The starting design was an antibody Fv, modelled with both variable domains resting against the bacterial RNA-binding protein YhbY.

Starting design: VH: QVKLQQSGAEFVKAGASVKLSCKTSGYTIIDHKMHWVKQSPGQGLEWIGEINPYNDETNYNQKFKGKATLTVDKSSSTAYMHLNSLTSEDSAVYYCTSEYDGLGSWGQGTTVTVSS VL: DIELTQSPLSLPVSLGDQASISCTSSQSLQAFKNVYFLHWYLQKPGQSPKLLIYTAIYRYSGVPDRFSGSGSGTDFTLKISRVEAADLGIYFCSQDVQFPNTFGGGTKLEIK

Target: MQLAGFQRKHLKGLAHGLKPIVFVGKEGLTDPVHDAVEEALLGHELIKVRFLDFKDQRKDLAEKLAKKSQSALVGMIGHLAILYRPHPEPEHRRVELPTKKDKKEKKKDK

Here is the predicted structure of the unmutated complex.
Amino acid sequence: MQLAGFQRKHLKGLAHGLKPIVFVGKEGLTDPVHDAVEEALLGHELIKVRFLDFKDQRKDLAEKLAKKSQSALVGMIGHLAILYRPHPEPEHRRVELPTKKDKKEKKKDK
Amino acid sequence: QVKLQQSGAEFVKAGASVKLSCKTSGYTIIDHKMHWVKQSPGQGLEWIGEINPYNDETNYNQKFKGKATLTVDKSSSTAYMHLNSLTSEDSAVYYCTSEYDGLGSWGQGTTVTVSS
Amino acid sequence: DIELTQSPLSLPVSLGDQASISCTSSQSLQAFKNVYFLHWYLQKPGQSPKLLIYTAIYRYSGVPDRFSGSGSGTDFTLKISRVEAADLGIYFCSQDVQFPNTFGGGTKLEIK
């Protein structure tokens, strides 16, 4: 999944307030971890994943999680990876993703 | 190593104000919320509130709304808590704690003693 | 506010004993399927609280595996399989599923 730079910045800002709900232990990217990521993305669209180990490998593991779940890796914050995938049904989407039309919102008066 | 270094003990009169500091090192302060906790003598722990340094948003325990004000100076990596209109009920140890490691990193505590 | 009730208030033990501490909440602490925002701390005299278990079941960095957390919904347990002198002090549970964050009243683990 591809995100524009301003979209990535927006999602990273929203994610600062979130607590992680998926955890990757020493056993790595097991089937239960992949199932947890899938369920969390369907429920929340924007999630944090905490790595309990893997200091030097965290980004690579996060990229593998994003690829398998067809989500975007928004970024890394220390031990945390930020994943985003909009709900497949538009009416169930909760996370608002800005578009190029936001220039009118910034220019109220000339 | 993550370190939260709090300011020294405060001995103040009722009605005064105090500003407590919590200087961070070993992580980027803007990336994680900072929390403040009160521990009164013979009492348990009470959550005062949190601040998100990314956007300066705060959430306060209603008990402390109007009493405590949380701020962060990003340039000095220091969180602050201002307590106003102090009474003897405010005499306690105050801790800062960071969400960097899920509230695992705590400052050493600052004792505030309010005299009538 | 979510109230956390700990039991017992005082737990006298001999070194080497198993210890079990209960935390019961007034509301579910479920944040997500199988995820509960319930945490355990140990505070020794003159020290700040030290995190032991976060999210009900995960040991914090450096915490020995004789500590384990369990529970779901409203009922949570901290177990110590073999108590050592370093484990003595006051144990607190806490929740951050709903504002305001709250703490249990504490359980003092002490020598018989």

All structures and effects on binding were computed rather than measured. Residues are numbered sequentially along each chain, not by an antibody scheme.

Heavy Tyr54 lay against target Gly13 and His16, with heavy Lys33 on Gly17 and heavy Asp31 reaching His16 and Ile77. Light Phe37 and Asp96 met target Lys19, light Tyr54, Thr55 and Tyr58 gathered around target Phe23, and light Phe32 and Lys33 faced the target helix bearing Glu39. Each mutant was made from, and compared with, the best design up to that point, called the parent.

The first mutant carried light K33P, replacing a lysine that formed a salt bridge with target Glu39. The replacement left the binder about as sticky as before in the model. Proline rested against Glu39, while heavy Lys33 and light Asp96 gained hydrogen bonds to target Gly17 and Lys19. Perhaps these compensated, or the salt bridge was worth little, as is common for ion pairs open to water. The parent was retained.

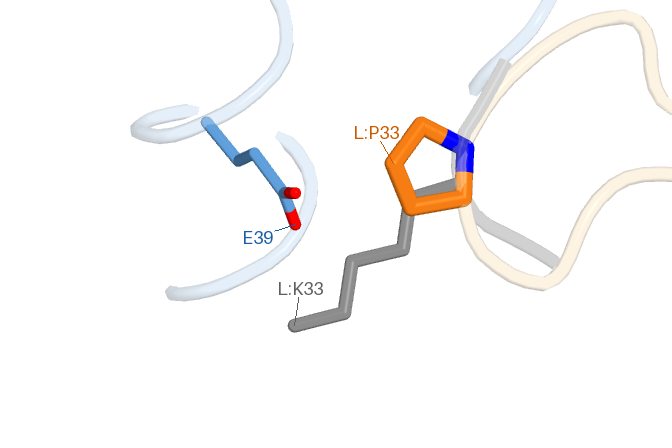
Light K33P beside target Glu39, with the old side chain gray, the new one orange and the target's residues blue. In every panel, a dashed line is a polar contact in that particular model; a bond that most other predictions lack is treated as absent in the text.

Heavy I30H was next paired with light F37E. The isoleucine only grazed target His16, whereas the phenylalanine lay against Lys19. Together the replacements greatly reduced predicted binding, and no reliable pose emerged. Glutamate might seem a natural partner for lysine, but much of a lysine side chain is hydrocarbon, which a ring probably covers better. The new histidine may also have contributed.

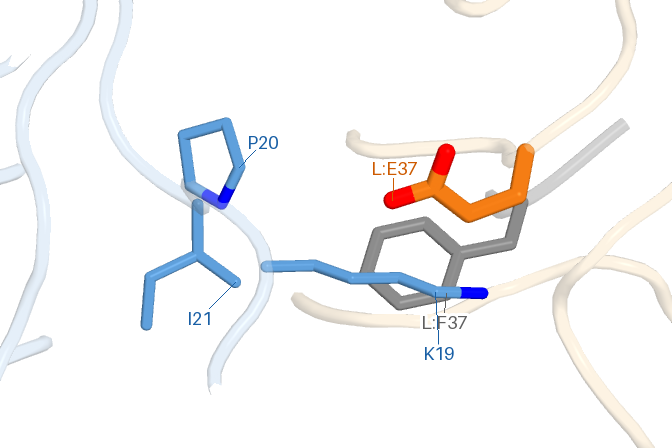
Light F37E with target Lys19, Pro20 and Ile21.

Another mutant combined heavy N55K and D56G, at positions without lasting target contacts, with light F37Y, at the ring against target Lys19. Its modelled hold on the target was about as strong as the parent's, and it was set aside. The new heavy residues likewise made no stable contact. Tyrosine kept the packing on Lys19 and added a hydrogen bond to the backbone of target Pro20.

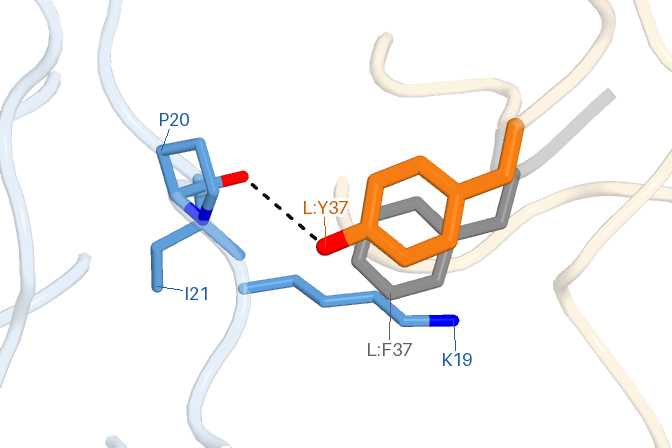
Light F37Y near target Lys19, Pro20 and Ile21.

Light F37Y was then made alone, adding just a hydroxyl to the ring beside target Lys19. The computed effect was essentially neutral, so the parent stood. The bond to Pro20 appeared again, perhaps repaying only the cost of stripping water from the hydroxyl. By comparison, the two heavy replacements in the preceding mutant seemed to have had little net effect.

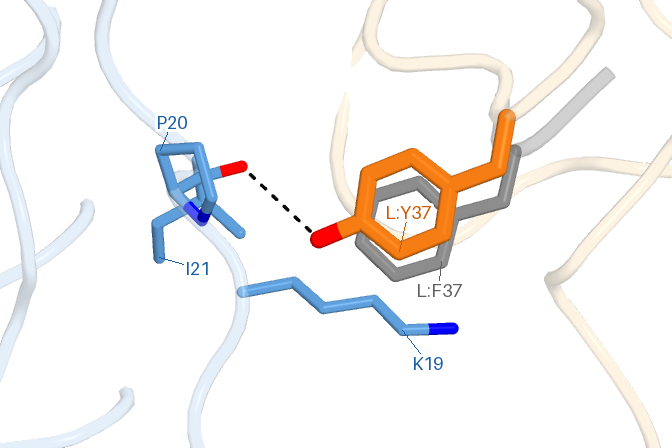
Light F37Y as a single replacement, with target Lys19, Pro20 and Ile21.

Three aromatic positions changed together in heavy Y54F, light F37M and light Y58Q. The heavy tyrosine had covered target Gly13 and His16, the phenylalanine Lys19, and the light tyrosine Phe23 and Leu52. These replacements were predicted to make the binder far less sticky, and the complex could not be placed with confidence. Losing two rings and a hydroxyl probably disturbed several patches at once, although the blame could not be apportioned.

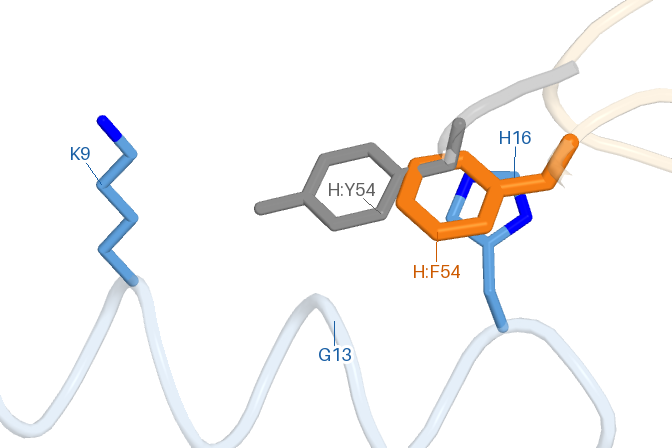
Heavy Y54F with target Lys9, Gly13 and His16.

Heavy Y54T, by itself, exchanged the ring over target Gly13 and His16 for a short, branched alcohol. It sharply reduced predicted binding and left no dependable pose. A glycine leaves a shallow hollow on a helix that a flat ring can fill, and histidine offers that ring a further surface. Threonine presumably could not span this patch, despite retaining a hydroxyl.

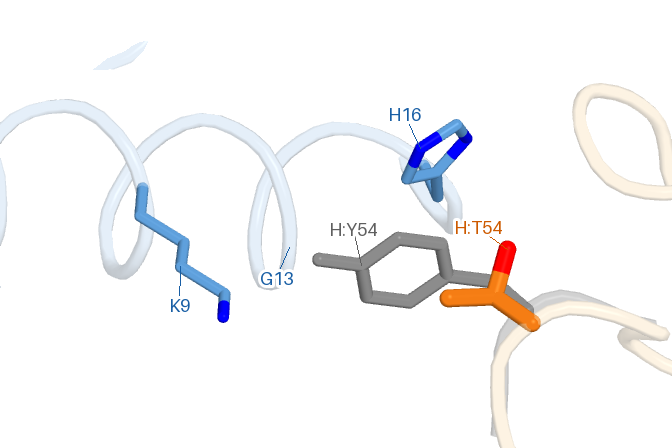
Heavy Y54T laid onto the parent's pose, with target Lys9, Gly13 and His16.

Heavy G102L put a side chain on a glycine that scarcely reached target Arg50. The computed association was about as strong as in the parent, which was kept. Leucine met target Pro20 and Arg50, and heavy Tyr100 gained contacts with Arg50 and His79, but light Tyr54 lost its hold on Arg50. One set of contacts had apparently been traded for another.

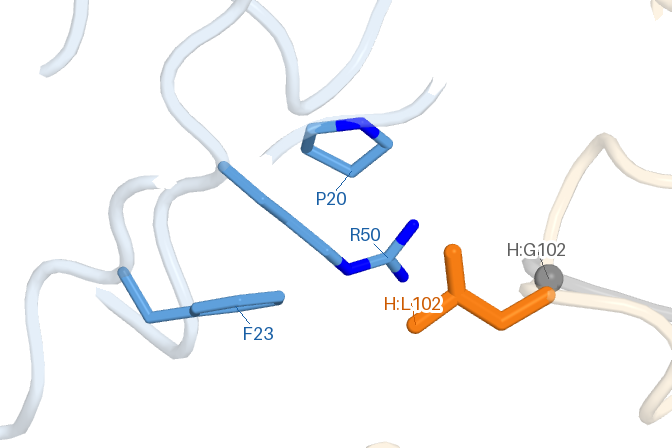
Heavy G102L with target Pro20, Phe23 and Arg50.

The next mutant joined heavy H32M and Y54Q with light F32Q. Heavy His32 had brushed target Ile77, heavy Tyr54 had covered Gly13 and His16, and light Phe32 had nestled among Ile21, Glu39, Ala40 and His44. The predicted effect on binding was strongly unfavorable, and no trustworthy pose was found. Flexible, polar glutamines were probably poor substitutes for two well-seated rings, though no replacement here was tested separately.

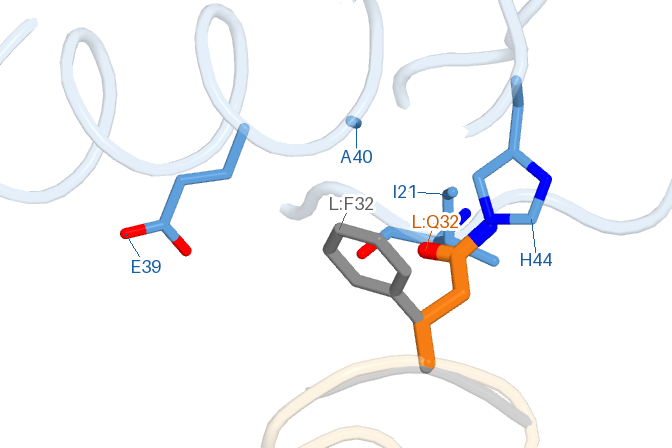
Light F32Q laid onto the parent's pose, with target Ile21, Glu39, Ala40 and His44.

Heavy D31P, Y54V and D101Y were also made together. Heavy Asp31 had a backbone hydrogen bond to target His16 and leaned on Ile77, heavy Tyr54 covered Gly13 and His16, and heavy Asp101 lay just within reach of Arg50. The replacements rendered the modelled binder far less sticky. The antibody adopted a different pose, with heavy Pro31 at target Phe23, Pro32 and Val33, heavy Val54 on target Phe23 and Leu52, and heavy Tyr101 among target Leu18, Lys19, Ile21, His44 and Ile47. These contacts probably reflected loss of the original fit, for which they did not compensate.

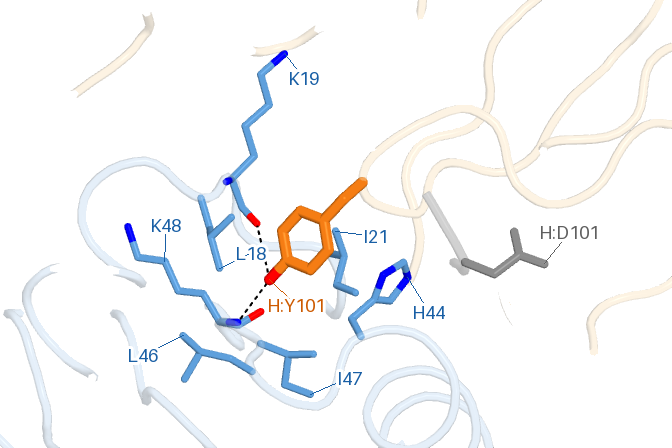
Heavy D101Y, with the parent laid onto the new pose, among target Leu18, Lys19, Ile21, His44 and Ile47.

Heavy D31G removed the side chain from the aspartate that met target His16 and Ile77. This reduced predicted binding. Glycine only skimmed both residues, and new contacts from heavy Lys33, Tyr100 and Asp101 did not make up the difference. Lost packing or a looser loop may have been responsible.

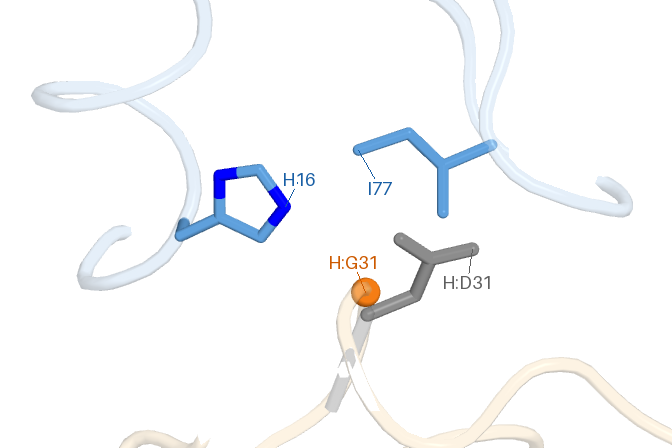
Heavy D31G with target His16 and Ile77.

Light Y54V shortened a framework residue that lay against target Phe23 and Arg50 and hydrogen bonded to the latter. The modelled association was stronger, and this mutant became the parent. Valine made only glancing contact with either residue, but heavy Tyr100 now met target His79, and heavy Asp101 and light Asp96 gained backbone hydrogen bonds to Arg50 and Lys19. The bulky tyrosine may have kept the neighboring heavy loop from settling.

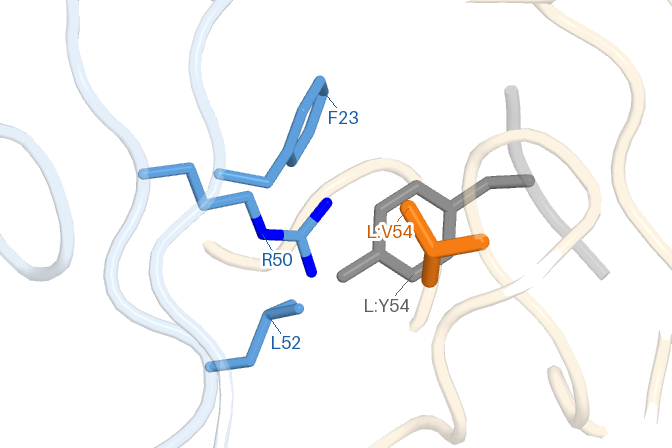
Light Y54V with target Phe23, Arg50 and Leu52.

Light F32M and D96E altered the ring among target Ile21, Glu39, Ala40 and His44, and the aspartate paired with Lys19. The computed effect was unfavorable. Methionine lost the His44 contact, and glutamate kept the backbone hydrogen bond but lost the salt bridge. Either loss could have mattered, suggesting that preserving hydrophobicity or charge was insufficient without the shape.

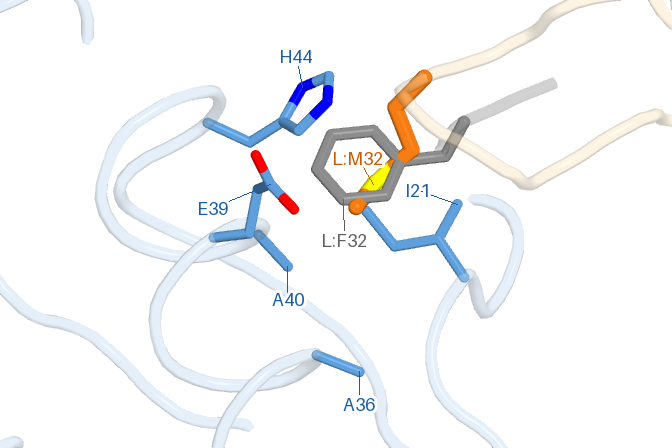
Light F32M with target Ile21, Ala36, Glu39, Ala40 and His44.

Heavy D31F enlarged the aspartate, which in this parent rested on target Ile77. The binder was predicted to be less sticky. The ring touched both His16 and Ile77, so the contacts did not explain the decline. With glycine also disfavored, the position seemed to suit a compact polar side chain.

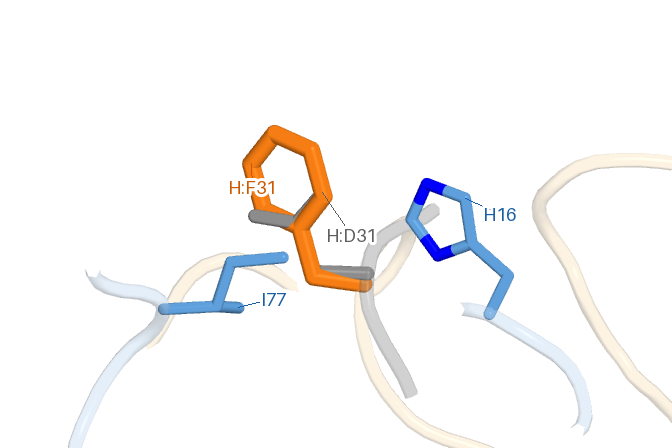
Heavy D31F with target His16 and Ile77.

Heavy H32F and light F37Y changed residues lying against target Ile77 and Lys19, respectively. The pair improved predicted binding and was carried forward. Phenylalanine gave Ile77 a more hydrophobic partner, while tyrosine kept Lys19, bonded to the Pro20 backbone and also reached Phe23. F37Y had been neutral earlier, but in a different parent, so neither replacement could claim the gain alone.

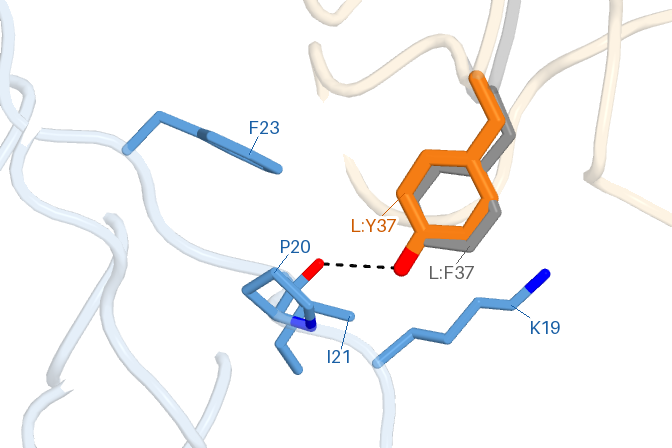
Light F37Y with target Lys19, Pro20, Ile21 and Phe23.

Light K33P, V35L and Y60Q replaced the lysine paired with target Glu39, a valine on Phe23 and a tyrosine grazing Arg50. The computed association was stronger than the parent's, and all three were kept. Proline lay against Glu39, leucine spanned Ile21 and Phe23, and glutamine hydrogen bonded to Arg50, from which light Val54 withdrew. Broader hydrophobic cover and the new bond were plausible causes, though neither was isolated.

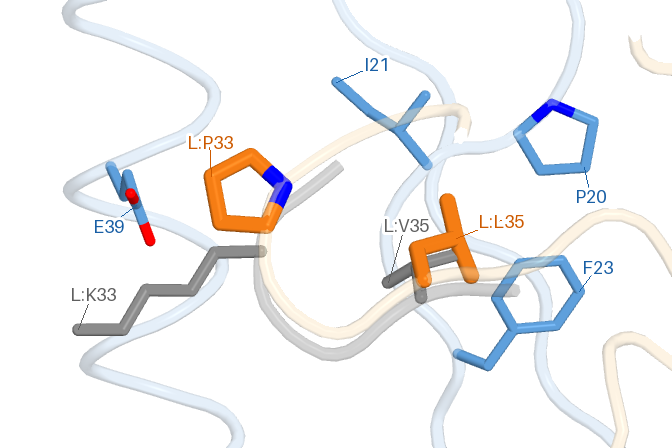
Light V35L and K33P with target Pro20, Ile21, Phe23 and Glu39.

Heavy N52E and D101N were combined with light F32K. Heavy Asn52 had brushed target His16 and Gly17, heavy Asp101 had a backbone hydrogen bond to Arg50, and light Phe32 covered Glu39, Ala40 and His44. The predicted effect was strongly unfavorable, and no reliable pose remained. A possible pairing of lysine with Glu39 may have been a poor exchange for the ring, but all three replacements altered charge and any could have contributed.

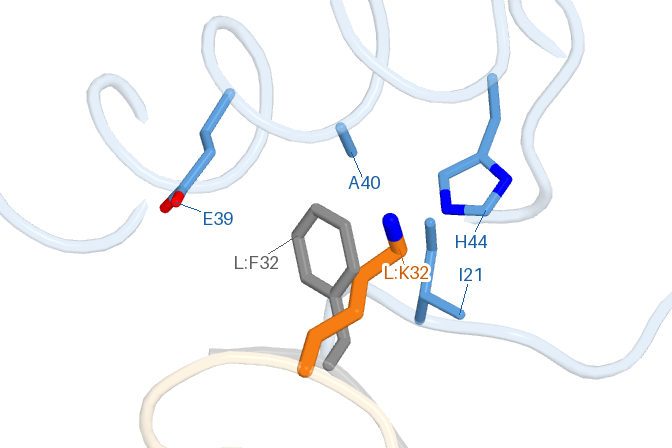
Light F32K laid onto the parent's pose, with target Ile21, Glu39, Ala40 and His44.

The best design overall carried heavy H32F and light K33P, V35L, F37Y, Y54V and Y60Q, and was predicted to bind far better than the start.

Final design: VH: QVKLQQSGAEFVKAGASVKLSCKTSGYTIIDFKMHWVKQSPGQGLEWIGEINPYNDETNYNQKFKGKATLTVDKSSSTAYMHLNSLTSEDSAVYYCTSEYDGLGSWGQGTTVTVSS VL: DIELTQSPLSLPVSLGDQASISCTSSQSLQAFPNLYYLHWYLQKPGQSPKLLIVTAIYRQSGVPDRFSGSGSGTDFTLKISRVEAADLGIYFCSQDVQFPNTFGGGTKLEIK

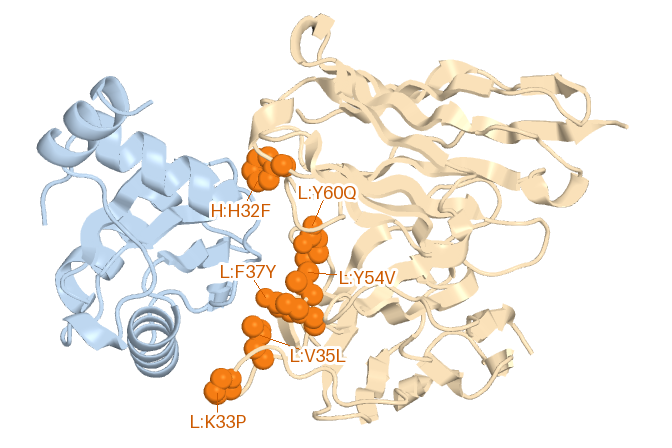
The final complex, with the target pale blue, the binder pale orange and side chains that differ from the start as orange spheres.

For this target, the predictions favored aromatic rings at heavy 54 over target Gly13 and His16, at light 32 against Glu39, Ala40 and His44, and at light 37 along Lys19, with light Asp96 supplying the countercharge. The preferred design also covered target Ile77 with heavy Asp31 and Phe32, and target Phe23 with light Leu35 and Tyr58. Near target Arg50, it had a small hydrophobic residue at light 54 and hydrogen bonds from light Gln60 and heavy Asp101. The salt bridge to target Glu39 appeared dispensable. The models disfavored losing the ring at heavy 54, putting glycine or phenylalanine at heavy 31, and combinations that exchanged the rings at light 32 or 37 for flexible or charged side chains.